The target is the epsilon chain of ATP synthase from Pseudomonadota, a small subunit in the enzyme's rotating central stalk. The binding site is a largely hydrophobic face of beta strands, bordered by loops with acidic side chains and, at one edge, by a helix.

Target sequence: MTLALEIISPERLLLARQVSMVVIPGTEGDLGILPEHAKLITSLRGGMIDIYEDDEIIDRFFVSGGFAEITETRCTVLADEIMKLADINRDTAAEQLAAAETEYRDVDEADPTAWRNASDRLITAQARIDALAHQ

Starting minibinder, 93 residues: DEELREAARELQEAIERGADPVEIFRHIFDLLEALLEAEGVRRGEFEDGVIRIEYGDEEITIRFSEEYAEVIESARRTVNRFFRVLLRRRRRR

Here is the predicted structure of the unmutated complex.
Amino acid sequence: MTLALEIISPERLLLARQVSMVVIPGTEGDLGILPEHAKLITSLRGGMIDIYEDDEIIDRFFVSGGFAEITETRCTVLADEIMKLADINRDTAAEQLAAAETEYRDVDEADPTAWRNASDRLITAQARIDALAHQ
Amino acid sequence: DEELREAARELQEAIERGADPVEIFRHIFDLLEALLEAEGVRRGEFEDGVIRIEYGDEEITIRFSEEYAEVIESARRTVNRFFRVLLRRRRRR
């Protein structure tokens, strides 16, 4: 039994295939999506999408955020930015983390929108670094 | 009908019908797929619960009712990123 996975990014439709399972980085924690999953809409945090075929990971992507629509037969991801884990440049990721750390340090905590944006960027930058450390 | 106009109409009709959020997200996905293939888009944005697309000599407008605040919050950044990338890659010559 398989699940129709579709991943769309601003550049193009990235992926459309039948898979055994996909793990996505929901804002409240990683979600393992199997066929016959209850309907769900969720926001995605910065983190990994792991695509499985028969209990083996066949592909891994890092997303910076987005959202997913899940039904019993389908998982569709709209990704803000997405890249294969293997294609992420380590030096760029380090620069992004340093920039996010500076923004978070300097943010006016009395401005809730600016604080949330800085916090989200820091979380995403740390997640990207963590993904690279665990290849 | 062109696929972009049809996708926009279908999304607007689903919104007006009060469709559940899963159906609305499906229509948003269909709109974005049509947008990636469209050739005449000059501008686009998703602000204040409204998607505006300048296509040819007309403007396509899709208005979300307030009951879809969670859908709007979830989709706004991603939809606007699609517009930004699309228009940058299709700059006029």

At the center of the site are the target's Ile8, Phe67 and Leu78, with its Glu11, Glu69, Asp80 and Glu81 around the rim. The binder meets them with its second and third helices. All structures and outcomes here are computed predictions, untested by experiment.

Does the Glu33Leu/Leu36Phe/Thr78Ile/Val85Gly variant hold the target more tightly than the starting binder?

Result: Seemingly yes, by a large predicted margin. In helix 2, Leu33 removes a negative charge near target Glu6, and Phe36 lies against target Ile8, Arg12 and Leu13. In helix 3, Ile78 trades a hydrogen bond to target Asp80 for packing on target Gly66 and Phe67, while Gly85 removes bulk beside target Pro10 and Glu11. A better hydrophobic match plausibly helps, though no single mutation can take the credit. All four carry forward.

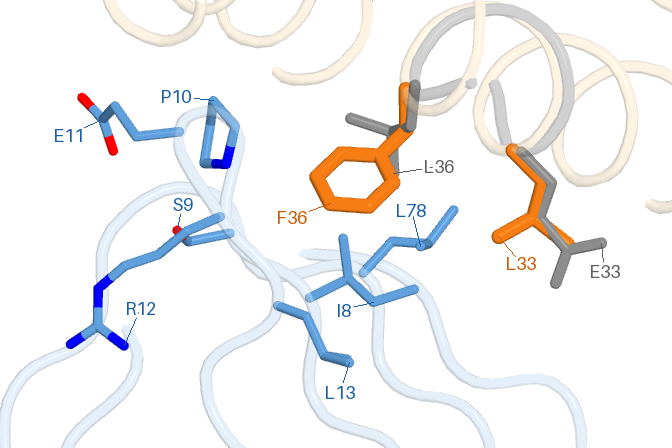
Leu36Phe and Glu33Leu near target Ile8, Arg12, Leu13 and Leu78, with old side chains gray (overlaid on the new pose), new ones orange and target residues blue. These views use one predicted model apiece and draw its polar contacts as dashes; only those that persist from model to model count as bonds in the text.

Should Phe36Glu/Ala75Phe be avoided?

Result: Yes, predicted binding drops sharply, and the binder can no longer be placed reliably. Glu36 puts a charge where the ring covered target Ile8 and Leu13, and Phe75 needs far more room than the alanine beside target Phe67. Either could be responsible.

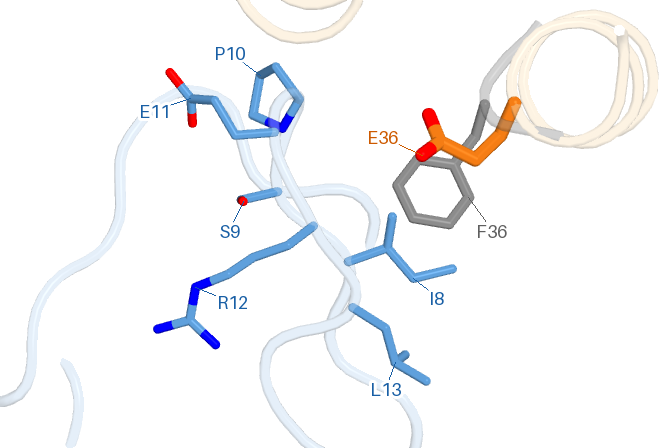
Phe36Glu, overlaid on the earlier pose, near target Ile8, Arg12 and Leu13.

Does Arg26Tyr/Leu32Trp/Phe36Ile/Arg88Asp sacrifice binding strength?

Result: Yes, much of the predicted strength is lost. No dependable complex emerges, so we must reason from the old contacts. Tyrosine and aspartate cannot replace the arginines' salt bridges to target Glu69 and Glu11, Trp32 may crowd target Leu78, and binder position 36 loses its ring.

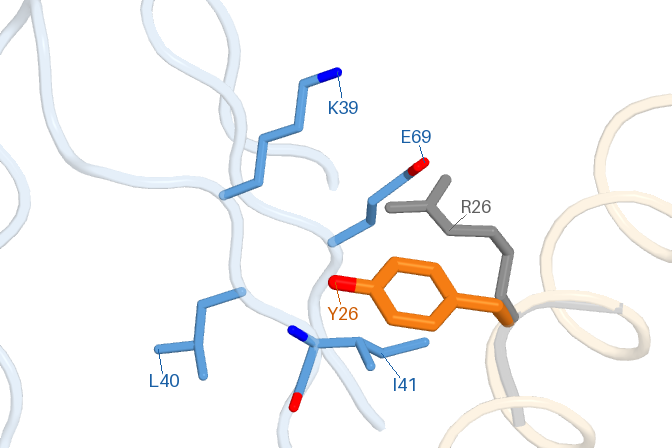
Arg26Tyr beside target Ile41 and Glu69.

In which direction does Leu33Arg/Arg76Tyr/Arg89Gln/Arg92Glu move binding?

Result: Steeply downward in the prediction, with the binder's placement uncertain. Arg33 would bring a charge toward target Ile8 and Leu78, and replacing Arg89 may cost its hydrogen bond to the backbone of target Pro10. The binder's Arg76 and Arg92 only graze the target, making them less obvious suspects.

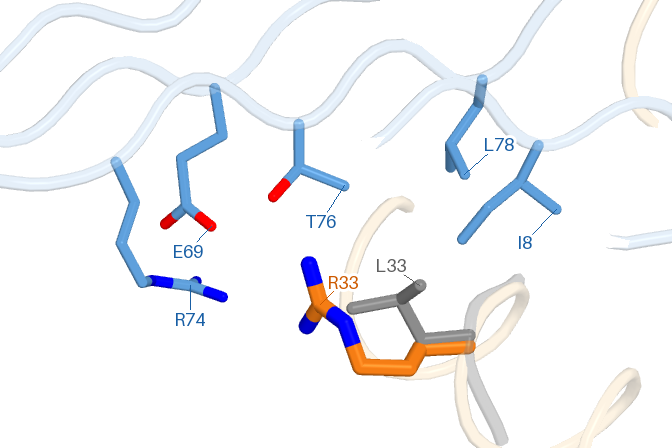
Leu33Arg, overlaid on the earlier pose, near target Ile8, Thr76 and Leu78.

Would Arg26His/Phe36Gly/Ile78Val/Arg88Lys bind less well than the best design so far?

Result: Yes, it is predicted to bind far less well, and no trustworthy arrangement is found. Gly36 removes an entire packing side chain, Val78 offers less surface to target Phe67 and Leu78, and the mostly neutral His26 is a poor partner for target Glu69. These losses may add up.

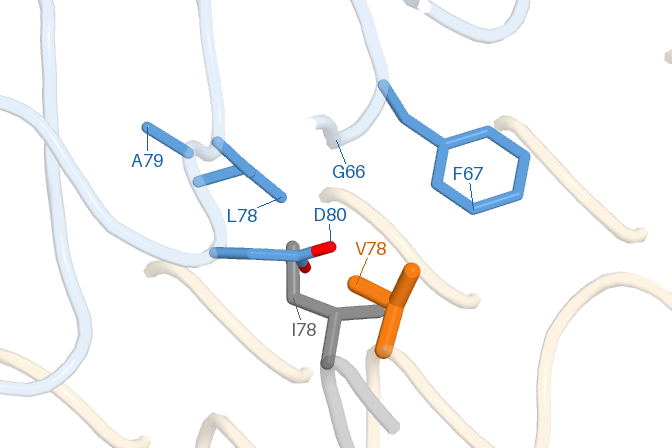
Ile78Val among target Gly66, Phe67 and Leu78.

Does Arg26Val/Phe29Trp/Phe36Ser/Arg77Lys strengthen the binder's hold?

Result: No, modelled binding gets much weaker, leaving the new contacts unknown. The binder's Phe29 nestles among target Ile41, Phe67, Ala68, Glu69, Thr76 and Leu78, where tryptophan may not fit. The variant also gives up the Phe36 ring and the salt bridge to target Glu69, so the blame cannot be assigned.

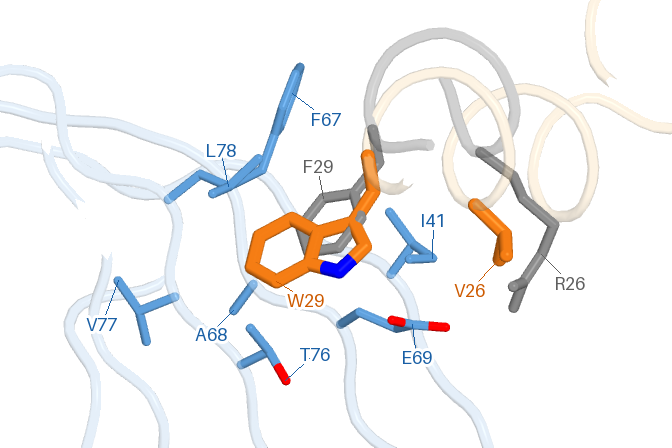
Phe29Trp and Arg26Val with target Ile41, Phe67, Glu69 and Leu78.

Does the Ile78Phe/Phe82Gln variant grip the target more tightly?

Result: Seemingly not; its predicted grip loosens greatly, and it finds no convincing position. The binder's Phe82 covers target Ile8, Ser9, Pro10 and Leu78, a mostly nonpolar patch that glutamine probably suits poorly. A rigid ring at binder position 78 may also crowd target Gly66 and Phe67.

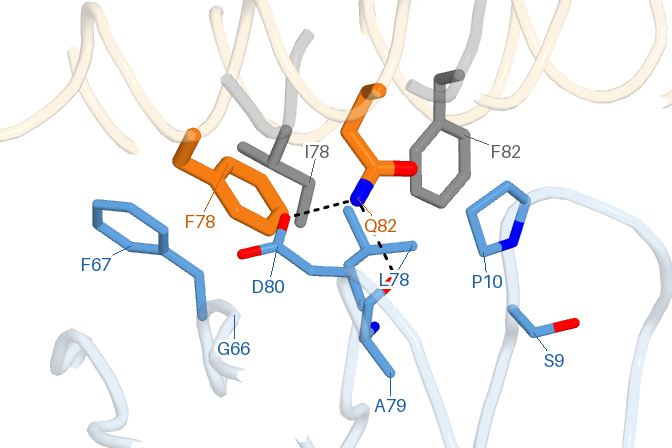
Ile78Phe and Phe82Gln near target Pro10, Phe67 and Leu78.

Is Arg81Trp/Gly85Lys one to avoid?

Result: Yes, computed binding falls a long way, with no clear docking geometry. Tryptophan cannot keep Arg81's salt bridges to target Asp80 and Glu81, and both mutations add bulk near target Pro10. Crowding against that loop is one plausible explanation.

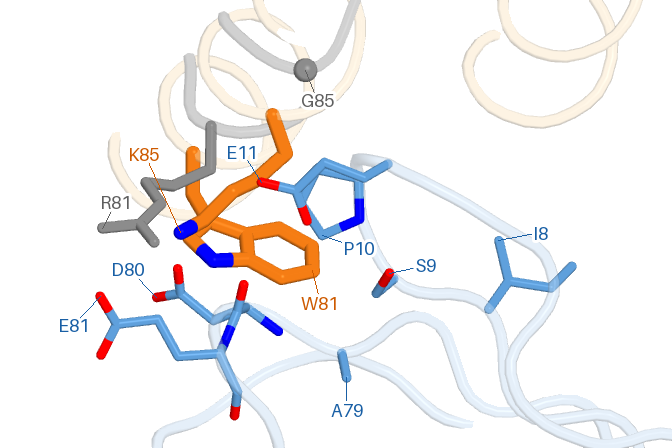
Arg81Trp and Gly85Lys, overlaid on the earlier pose, near target Pro10, Glu11, Asp80 and Glu81.

Does Phe25Leu/Arg26Glu/Ala75Ser/Gly85Asp cost binding strength?

Result: Yes, the predicted cost is large. The complex is too uncertain to inspect, but repulsion is a reasonable guess: Glu26 would face target Glu69, and Asp85 would lie near target Glu11. The other two mutations alter side chains that rest on target Phe67.

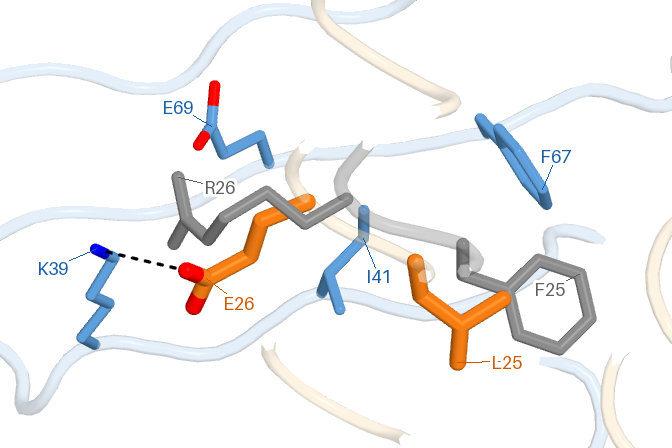
Arg26Glu and Phe25Leu beside target Ile41, Phe67 and Glu69.

Which way, if any, does binding shift with Asp1Ser/Ile78Met/Phe82Trp/Arg88Glu?

Result: Neither way; predicted binding is about the same. Trp82 covers the same patch as phenylalanine, and flexible Met78 extends its packing to target Ala79 and Asp80. Glu88 loses the salt bridge to target Glu11, but the binder's Arg81 picks one up, while position 1 makes no lasting contact. Gains and losses may cancel, and the variant is not kept.

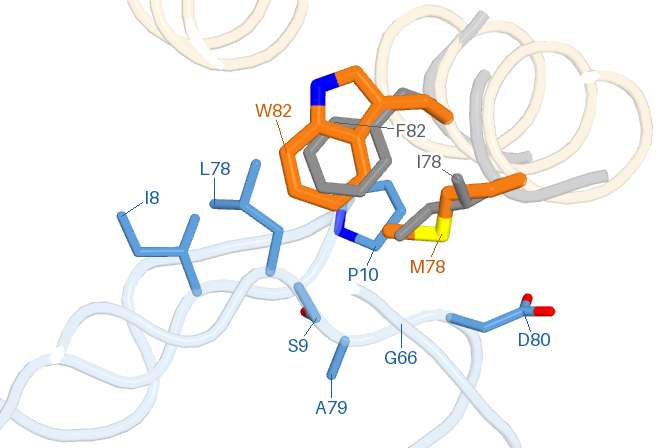
Phe82Trp and Ile78Met with target Ile8, Pro10, Leu78 and Asp80.

Would Phe25Val/Phe36Ile bind less well than the best design so far?

Result: Yes, far less well by prediction. Val25 still meets target Phe67 and adds target Ile41. Ile36, however, loses the ring's packing on target Ile8, Arg12 and Leu13 and merely brushes that region, making it the likelier cause. The binder's Phe29 and Ala75 also lose contact with target Ile41 and Phe67, respectively.

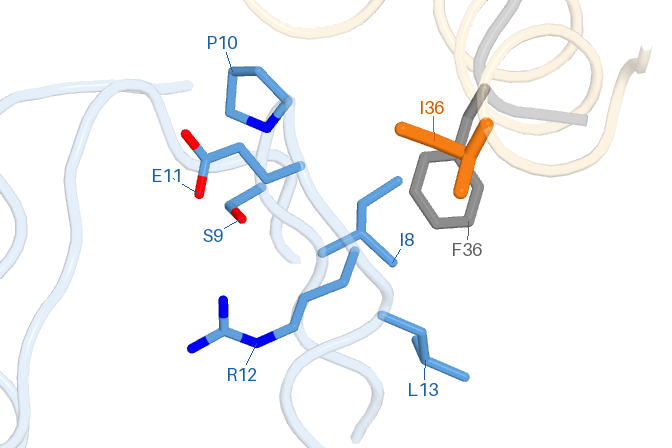
Phe36Ile near target Ile8, Pro10, Arg12 and Leu13.

Does Phe36Gln/Arg81Glu/Phe82Tyr/Gly85Ile give the binder a stronger hold?

Result: No, the expected hold is far weaker, and the bound structure is unresolved. Gln36 and Tyr82 bring polar groups toward target Ile8, Glu81 would face the target's acidic Asp80 and Glu81, and Ile85 adds bulk by target Pro10. Any of these could contribute.

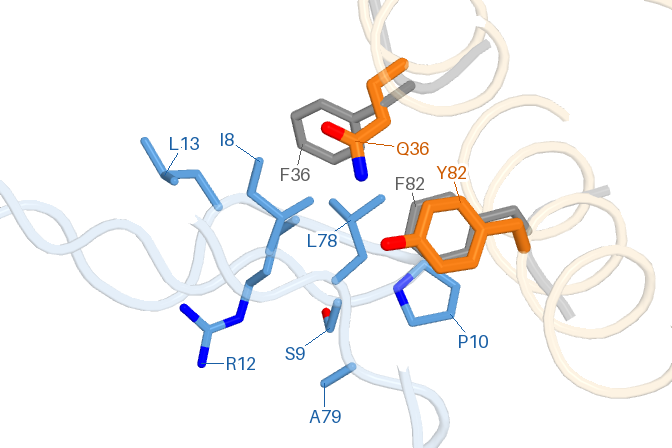
Phe36Gln and Phe82Tyr, overlaid on the earlier pose, near target Ile8, Pro10, Leu13 and Leu78.

Does the Arg26Lys/Leu32Val variant hold on more tightly?

Result: Seemingly yes; predicted binding improves. Lys26 keeps the salt bridge to target Glu69 and now packs against it too, while Val32 still reaches target Leu78. The binder's Ile78 also gains contact with target Ala79. The pair may refine the fit while preserving its chemistry, and both mutations carry forward.

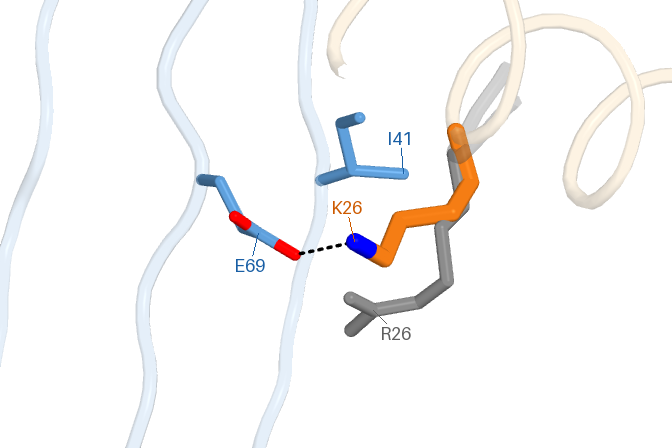
Arg26Lys beside target Ile41 and Glu69.

Should Val22Glu/Arg81Asn be avoided?

Result: Not necessarily; it is predicted to be neutral. Binder position 22 only skims target Ile41 with either side chain. Asn81 replaces salt bridges to target Asp80 and Glu81 with a hydrogen bond to the former, and the binder's Glu73 pairs with target Arg116. Arg81 thus seems replaceable, though the best design so far stays unchanged.

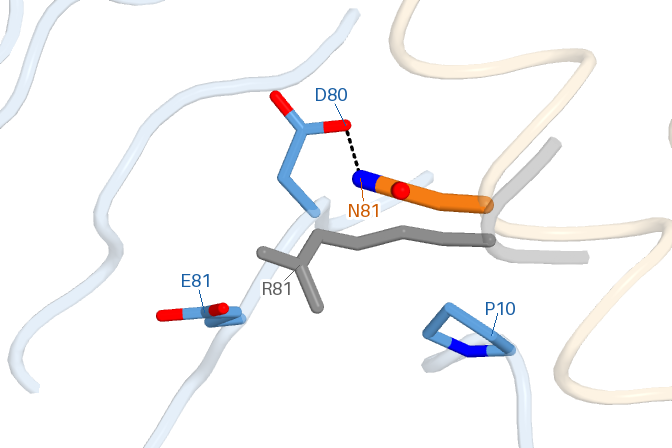
Arg81Asn with target Pro10, Asp80 and Glu81.

Does Phe25Val/Val32Leu/Val79Thr/Arg81Asn sacrifice binding strength?

Result: No, predicted strength improves, and all four mutations are kept. Val25 touches target Ile41 as well as Phe67, the restored Leu32 rests on target Leu78, and Thr79 has no stable target contact. Asn81 hydrogen bonds to target Asp80 and packs against target Pro10, while the binder's Lys26 gains target Ile41. No mutation is isolated, but Val25's presence here strengthens the suspicion that Ile36 harms the Phe25Val/Phe36Ile variant.

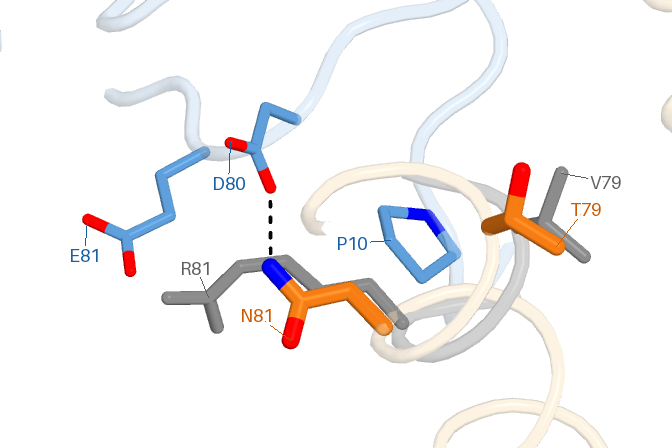
Arg81Asn and Val79Thr, shown with target Pro10, Asp80 and Glu81.

In which direction does Ser74Met/Phe82Tyr/Gly85Leu/Arg88Gln take binding?

Result: Sharply downward, as modelled, with no settled placement. Leu85 may crowd target Pro10 and Glu11, and Tyr82's hydroxyl may lack a partner near target Ile8 and Leu78. Gln88 also forfeits the salt bridge to target Glu11, and Met74 adds bulk near target Ser43 and Phe67.

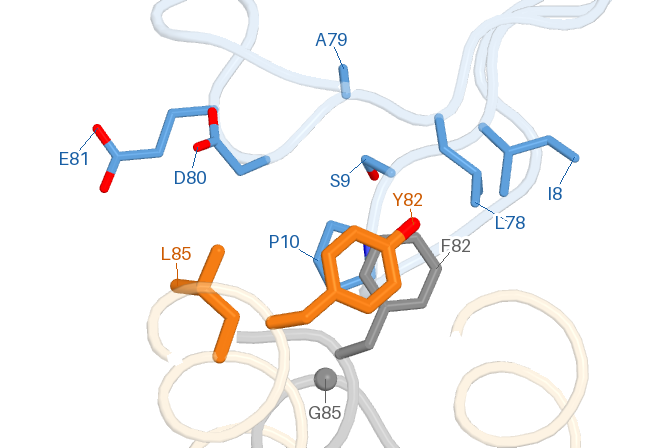
Phe82Tyr and Gly85Leu near target Ile8, Pro10 and Leu78.

Would Leu32Phe/Arg76Met/Arg88His/Arg92Leu bind less well than the best design so far?

Result: Yes, it is expected to bind much less well, and its new contacts cannot be read reliably. Phe32 may be too large against target Leu78, and His88 is unlikely to keep the salt bridge to target Glu11. The binder's Arg76 and Arg92 have little or no contact to lose.

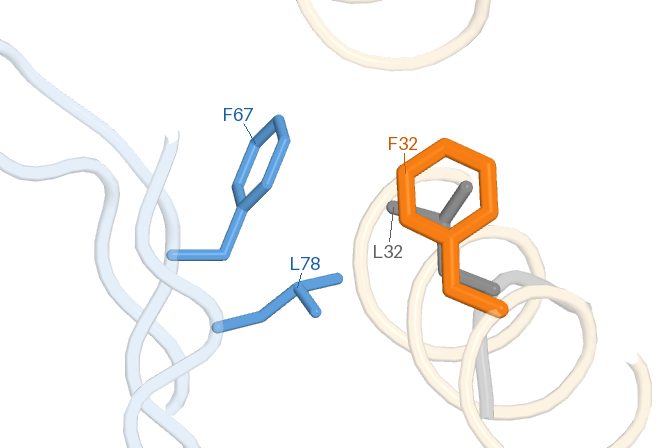
Leu32Phe beside target Phe67 and Leu78.

Does Lys26Glu/Phe36Trp/Ser74Asn/Arg76Val strengthen the hold on the target?

Result: No, predicted binding weakens. Trp36 retains the ring's contacts, adding packing on target Pro10 and a hydrogen bond to the backbone of target Ser9. Binder positions 74 and 76 contribute little contact before or after. Glu26 loses the salt bridge to target Glu69, so that charge reversal is the likeliest cause.

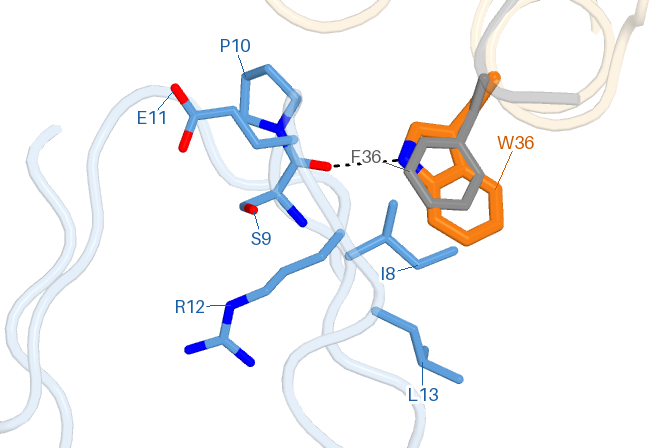
Phe36Trp with target Ile8, Ser9, Pro10, Arg12 and Leu13.

The best design overall is the one produced by Phe25Val/Val32Leu/Val79Thr/Arg81Asn. Relative to the start it carries Phe25Val/Arg26Lys/Glu33Leu/Leu36Phe/Thr78Ile/Val79Thr/Arg81Asn/Val85Gly, and it is predicted to bind far better, with a confidently modelled interface.

Final sequence: DEELREAARELQEAIERGADPVEIVKHIFDLLLALFEAEGVRRGEFEDGVIRIEYGDEEITIRFSEEYAEVIESARRITNNFFRGLLRRRRRR

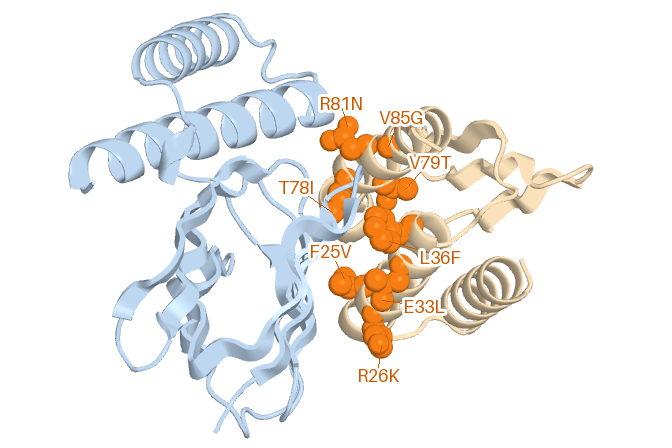
The final complex, with the target pale blue, the binder pale orange and side chains that differ from the start as orange spheres.

What, then, does this target want? Because the mutations come in groups, the lessons for single positions are inferences. The predictions favor a hydrophobic center built on the binder's Phe29, Phe36 and Phe82, with tryptophan apparently tolerated at 82. Around those rings they favor aliphatic side chains at binder positions 25, 32, 33 and 78, and very small ones at 75 and 85, beside target Phe67 and Pro10.

At the acidic rim, they favor a positive charge at binder position 26 for target Glu69, and a hydrogen bond donor, asparagine or arginine, at 81 for target Asp80. The binder's Arg88 and Arg89 engage the target loop at Pro10 and Glu11, although Arg88 can be lost when other changes compensate. The predictions disfavor variants that remove the ring at binder position 36, put glutamine or tyrosine at 82, add bulk at 32 or 85, or place acidic side chains at 26 or 81, opposite the target's own.